The starting design was an antibody Fv that sat on a mostly helical surface of human calcium homeostasis endoplasmic reticulum protein (CHERP). All structures and binding effects described here were predicted computationally, and none was measured.

Target sequence: ETQLDMNEFDNLLQPIIDTCTKDAISAGKNWMFSNAKSPPHCELMAGHLRNRITADGAHFELRLHLIYLINDVLHHCQRKQARELLAALQKVVVPIYCTSFLAVEEDKQQKIARLLQLWEKNGYFDDSIIQQLQSPALGLG

Starting design: VH: EVQLVQSGAEVKKPGESLRISCKGSGYTFTTYYIHWVRQAPGQGLEWMGAINPSGGTTGYNQKFKGRVTISADKSISTAYLQWSSLKASDTAMYYCARDYWEGIEDYFDYWGQGTLVTVSS VL: AIQLTQSPSSLSASVGDRVTITCSATEWVNILYWYLQKPGQSPQLLIYDDSNRATGVPDRFSGSGSGTDFTLKISRVEAEDVGVYYCQQWYRYPLTFGQGTKVEIK

Structure prediction before any mutation:
Amino acid sequence: ETQLDMNEFDNLLQPIIDTCTKDAISAGKNWMFSNAKSPPHCELMAGHLRNRITADGAHFELRLHLIYLINDVLHHCQRKQARELLAALQKVVVPIYCTSFLAVEEDKQQKIARLLQLWEKNGYFDDSIIQQLQSPALGLG
Amino acid sequence: EVQLVQSGAEVKKPGESLRISCKGSGYTFTTYYIHWVRQAPGQGLEWMGAINPSGGTTGYNQKFKGRVTISADKSISTAYLQWSSLKASDTAMYYCARDYWEGIEDYFDYWGQGTLVTVSS
Amino acid sequence: AIQLTQSPSSLSASVGDRVTITCSATEWVNILYWYLQKPGQSPQLLIYDDSNRATGVPDRFSGSGSGTDFTLKISRVEAEDVGVYYCQQWYRYPLTFGQGTKVEIK
């Protein structure tokens, strides 16, 4: 039976959403690694981030700041070889990125697109995922 | 307008203590890390360590750990670099720099003007 | 620690010359930065994310490279470009800079 304290998770996410400091990101990331006990745990955390970011009515700063959290987690997954958490994030990155990219105009899209450039360089995702991220309207279907 | 203003040049003898300062203005001091970078005469840049002013958490280059103390007083938006016992080899220009981070990468976007520390007999 | 080695260590150029500076890392780095320290001044950021110019940096400056090998180019050097150029990595602590490349304008 897979259980996580989602109230605790949301309490750590709120400072990221509001101010997005390195401390806030680090606290959220550390919590996610502490709770990455099995593939189902990792999938719950990744799904929660997807749900928060893709929700109708989510404002741009919420989406961007939580994607910044995801970016930091991806970096540490690669360095720590945390394959289960990485795999869970790979399952949700297309709707997260594409919804956020399509919701805004050019200036804000450039901030999000820069994440894709970094993700390609760092090799977090296979070619199929990258192609979907590069064509956001097609990525959502 | 963001500024980092450092304390003035110091001339010291070996064995003396010293604390130099870096005052940030024009931004919310506690939201950005402050780093210290040294430059010995005629030499390149060398990272010494950093502090998160919000909670006081520090990280040090192992080369300088135990040789210096990095601290901050967030009530006056000031970071400090301190030696308990200076050596002649501590003669250098010392810079503080703000760690700009916007979710993807860190870089030093603003630097203090530098504090020249000269340690000689 | 990741060591960064720049080449050349120094150079002398005439206004209008093309300048090329390389930076080699002992390990893969995700992003490389370039700073310029003009005589008597603090360092200032030129290039972040390998190839992106910082605000106010003229388009004659360009960065390229990936992994372990990076290049900074000045297409047509100007008198104000004098100083010491440093590459810098933030991939792993401790943060490290290259040893610097001194550029003189004659």

Numbering is sequential along each chain. Antibody residues are marked VH or VL, and unmarked residues belong to CHERP.

CDR-H3 surrounded Lys22 with VH Asp99, VH Trp101 and VH Asp106, and reached across to Tyr68, Arg114 and Leu115. VH Tyr33 and VH Asn52 hydrogen-bonded to Asp23, while the VL loops met His75, Arg79 and the stretch from Arg114 to Asn122. Each variant was compared with the reference, the best design up to that point.

VH Glu105Trp replaced a salt bridge partner of Arg114 with a large aromatic residue. Affinity was expected to stay about the same, and the swap was not kept. The indole lay against Tyr68 and Arg114, so new packing may have offset the lost charge pair.

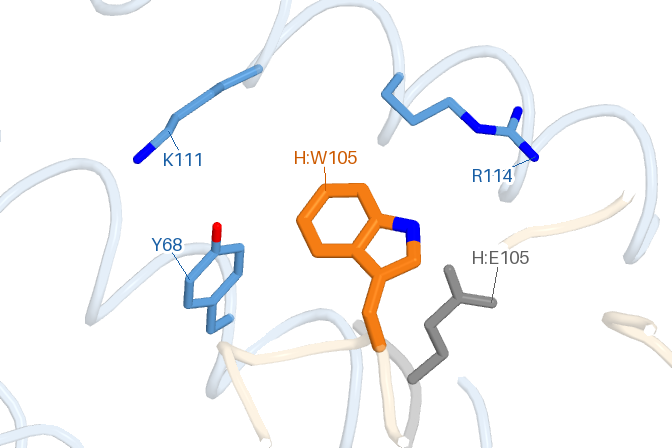
VH Glu105Trp near Tyr68, Lys111 and Arg114, with the old side chain gray, the new one orange and target residues blue. The close-ups each come from a single predicted structure, whose polar contacts are dashed; the description keeps to bonds found in a majority of the models.

VH Asp106Gln put a neutral amide in place of a carboxylate paired with Lys22. Predicted affinity was essentially unchanged, and the reference stood. The glutamine only grazed the lysine, but VH Asp99 kept its own bridge to it, perhaps cushioning the loss.

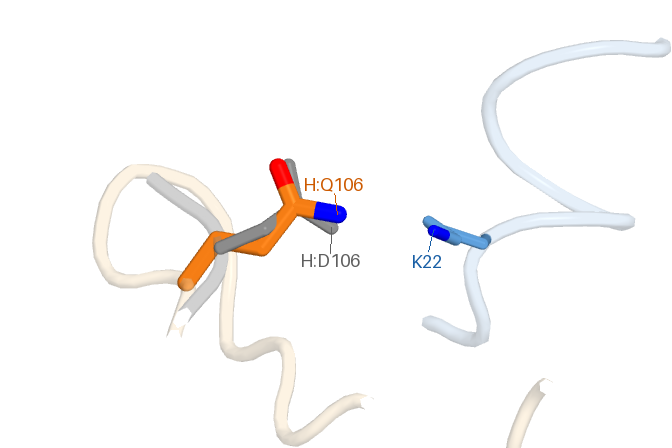
VH Asp106Gln beside Lys22.

VH Asp106Met exchanged the same Lys22 partner for a hydrophobic side chain. This swap was expected to reduce affinity and was dropped. Methionine found no stable contact with CHERP. Since glutamine had also given up the bridge, the penalty more likely reflected a nonpolar group in a charged neighbourhood.

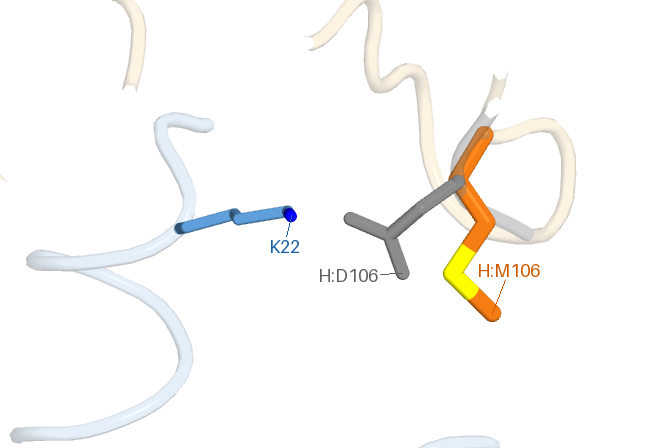
VH Asp106Met beside Lys22.

VH Asp106Glu lengthened the acid facing Lys22 by one methylene. It was expected to enhance affinity, and the variant became the reference. The salt bridge persisted, possibly with better geometry from the longer reach. VH Ile104 also gained contact with Asn71, although it had done so in the glutamine variant without benefit.

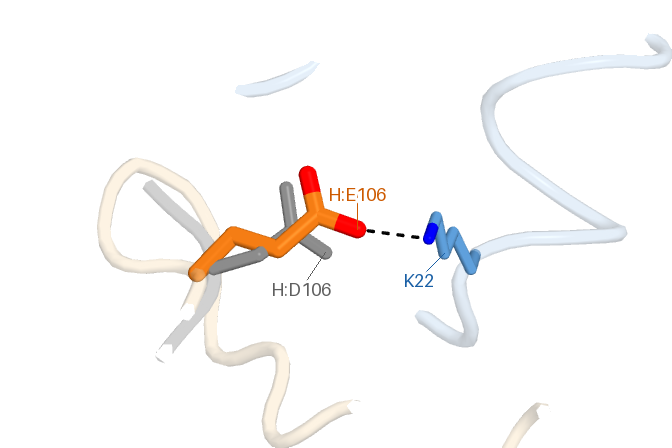
VH Asp106Glu beside Lys22.

VH Asp99Tyr replaced the other acid bridging to Lys22. A large reduction in affinity was expected, so the aspartate stayed. Tyrosine rested against the lysine and hydrogen-bonded to it, but a bulky, neutral phenol was apparently a poor substitute for a compact negative charge.

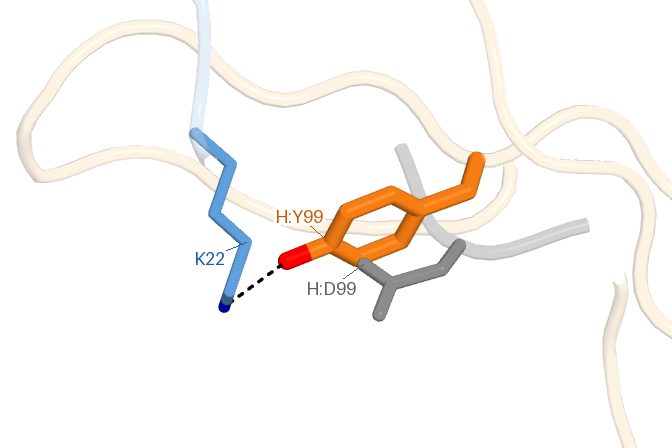
VH Asp99Tyr beside Lys22.

In CDR-L3, VL Arg92Ser removed an arginine that lay against the likewise positive Arg79. Little change in affinity was expected, and the swap was set aside. Serine made no lasting target contact, suggesting that relief from repulsion was balanced by lost packing.

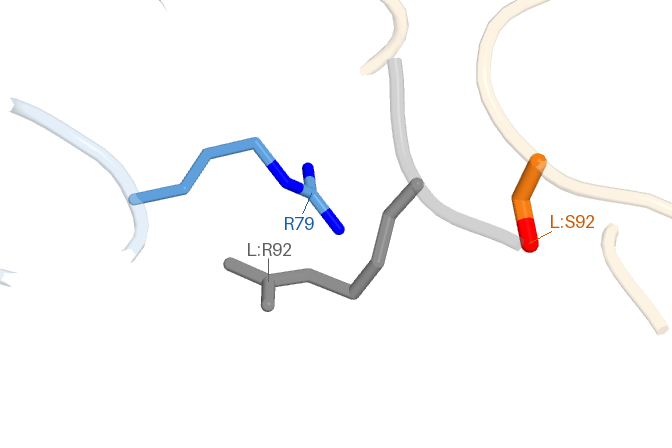
VL Arg92Ser beside Arg79.

VL Arg92Asp instead reversed the charge next to Arg79. This swap was expected to enhance affinity and was carried forward. The aspartate packed against Arg79 and formed a salt bridge with it, while VL Asp49 lost its bridge to Arg114. Comparison with serine suggested that the gain required attraction as well as removal of the like charge.

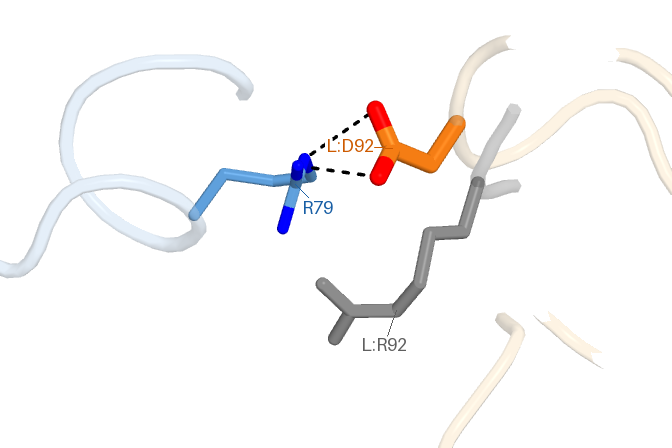
VL Arg92Asp beside Arg79.

VH Glu102Ile placed a branched hydrocarbon where glutamate hydrogen-bonded to Tyr68 in the reference. It was expected to reduce affinity and was discarded. Isoleucine hardly reached Tyr68 and had no side-chain acceptor for its hydroxyl. That probably contributed, as may the loss of hydrogen bonds from VH Tyr33 to Asp23 and from VL Asn30 to Asn122.

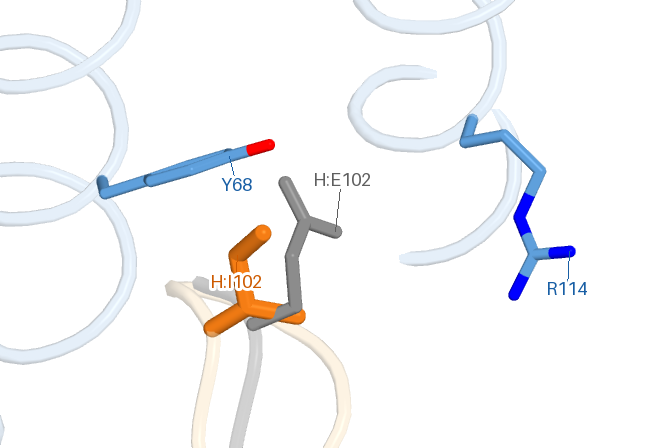
VH Glu102Ile near Tyr68 and Arg114.

VL Tyr91Ser removed a ring that touched His75 and Arg79 and hydrogen-bonded through its hydroxyl to Gln78. The smaller residue was expected to enhance affinity and entered the reference. Serine kept only the backbone hydrogen bond to His75, but CDR-L1 made new contacts: VL Trp28 formed a backbone hydrogen bond with Arg79, and VL Asn30 reached His75 and Tyr124. Removing the ring may have let that neighbouring loop settle closer.

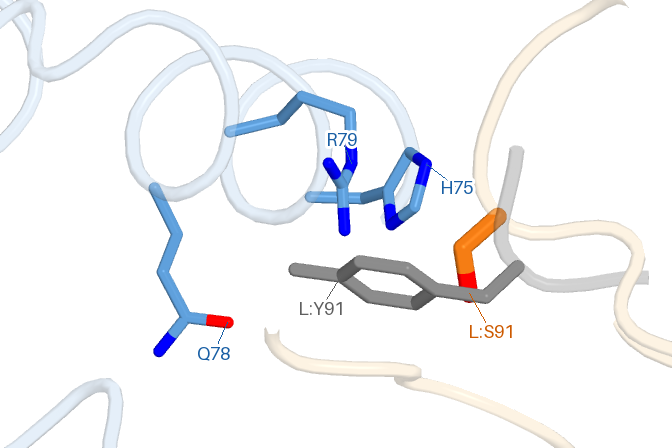
VL Tyr91Ser near His75, Gln78 and Arg79.

VL Ile31His altered a CDR-L1 residue that by then only brushed Lys121. No appreciable effect on affinity was expected, and the reference was retained. Histidine made similarly faint contact with His75, so neither side chain seemed to contribute much.

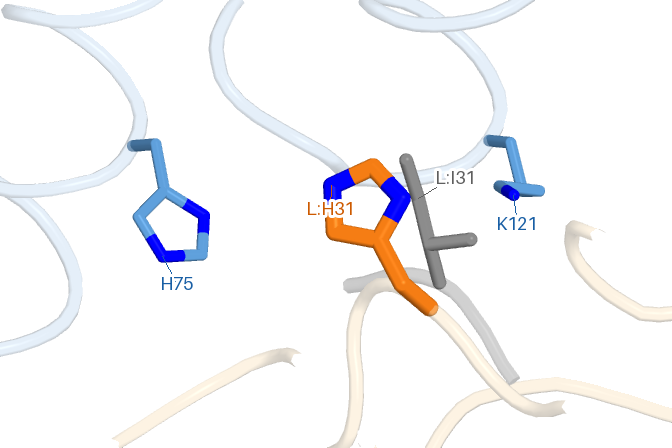
VL Ile31His near His75 and Lys121.

VH Glu105Phe and VH Glu106Asp together changed the acids paired with Arg114 and Lys22, respectively. The combination was expected to reduce affinity slightly and was not adopted. Phenylalanine scarcely touched Arg114, which paired with VH Glu102 instead, and the aspartate maintained the Lys22 bridge. The result fitted the earlier preference for VH Glu106, although this variant did not separate the two effects.

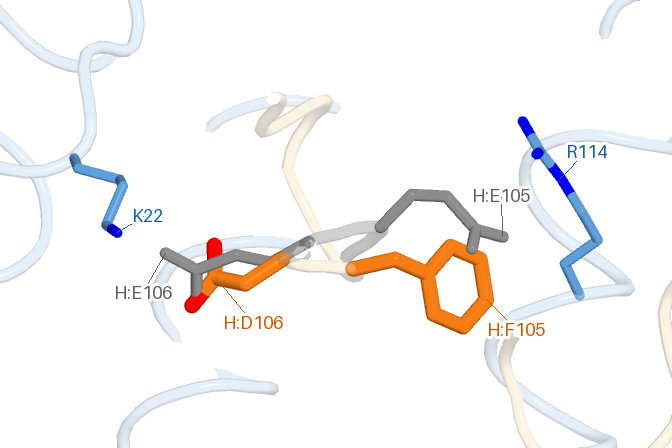
VH Glu105Phe and VH Glu106Asp with Lys22 and Arg114.

VH Ile104Gln was combined with VL Ile31His. The VH isoleucine had nestled among Tyr68, Asn71, Arg114, Leu115 and Leu118, whereas the VL isoleucine skimmed Lys121. A slight reduction in affinity was expected, and neither swap was kept. Glutamine packed less broadly but hydrogen-bonded to Tyr68 and the backbone of Lys111 and Leu115, while histidine again only grazed His75. Because the VL swap alone had been neutral, the small cost probably came from trading hydrophobic packing for polar contacts at VH position 104.

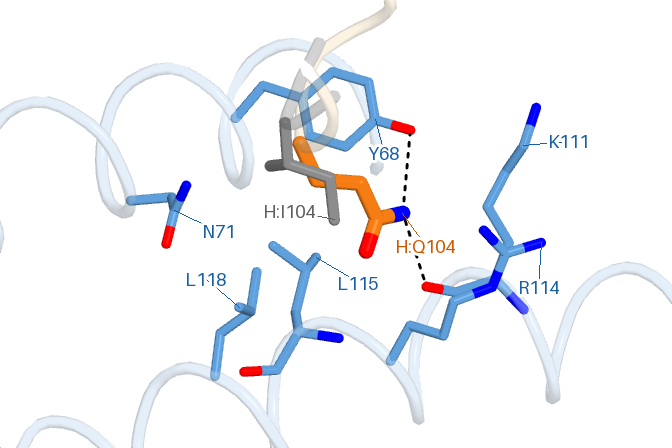
VH Ile104Gln among Tyr68, Asn71, Lys111, Arg114, Leu115 and Leu118.

VL Trp28Gln and VL Ile31Tyr were made together in CDR-L1. The tryptophan had leaned on Asn122, with hydrogen bonds to it and Gln78 and a backbone hydrogen bond to Arg79; the isoleucine had only its faint Lys121 contact. The pair was expected to enhance affinity slightly, and both were retained. Glutamine preserved just the backbone bond, while tyrosine packed against His75 and Leu118. The ring may have filled space left open by isoleucine and histidine, but neither swap was tested alone.

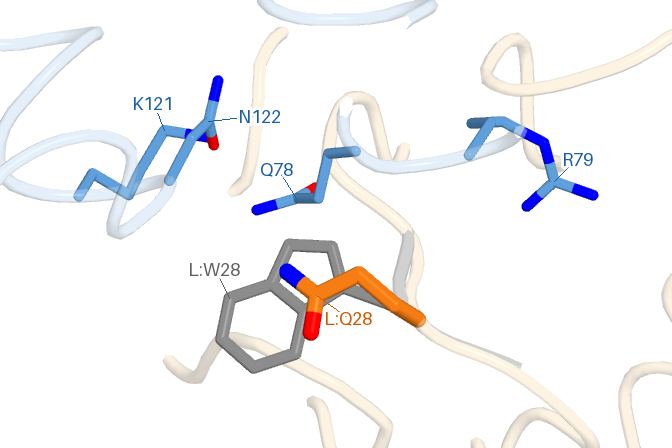
VL Trp28Gln near Gln78, Arg79, Lys121 and Asn122.

VH Trp101Glu introduced another acid near Lys22, replacing an indole that covered Cys20, Thr21, Lys22 and Ile25. It was expected to reduce affinity greatly and was rejected. Glutamate touched only Lys22 and formed no salt bridge, so the loss of broad packing was the likely cause.

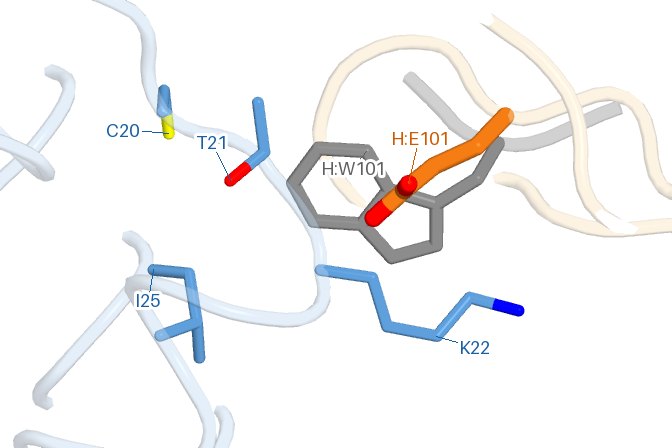
VH Trp101Glu near Cys20, Thr21, Lys22 and Ile25.

The best design overall carried VH Asp106Glu and the VL swaps Trp28Gln, Ile31Tyr, Tyr91Ser and Arg92Asp. Together they were expected to enhance affinity greatly over the start, and the interface was modelled with confidence.

Final design: VH: EVQLVQSGAEVKKPGESLRISCKGSGYTFTTYYIHWVRQAPGQGLEWMGAINPSGGTTGYNQKFKGRVTISADKSISTAYLQWSSLKASDTAMYYCARDYWEGIEEYFDYWGQGTLVTVSS VL: AIQLTQSPSSLSASVGDRVTITCSATEQVNYLYWYLQKPGQSPQLLIYDDSNRATGVPDRFSGSGSGTDFTLKISRVEAEDVGVYYCQQWSDYPLTFGQGTKVEIK

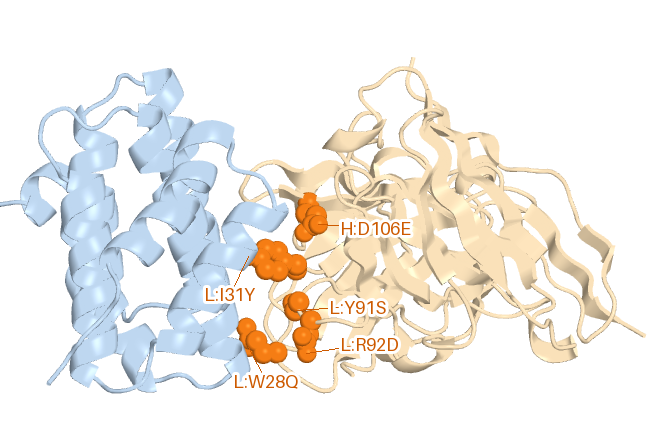
The final complex, with CHERP pale blue, the Fv pale orange and side chains that differ from the start as orange spheres.

Against this basic surface, the predictions favored well-placed acids: aspartate at VH 99 and glutamate at VH 106 for Lys22, and aspartate at VL 92 for Arg79. They strongly favored tryptophan at VH 101 over the Cys20 to Ile25 patch and, more mildly, hydrophobic isoleucine at VH 104 near Tyr68 and Leu115. They also preferred a small residue at VL 91 and, slightly, VL Tyr31 together with VL Gln28, while VH 105 tolerated tryptophan. The swaps they disfavored put nonpolar side chains at VH 102 or VH 106, replaced the VH 99 acid with a neutral ring, or gave up the VH 101 indole for extra charge.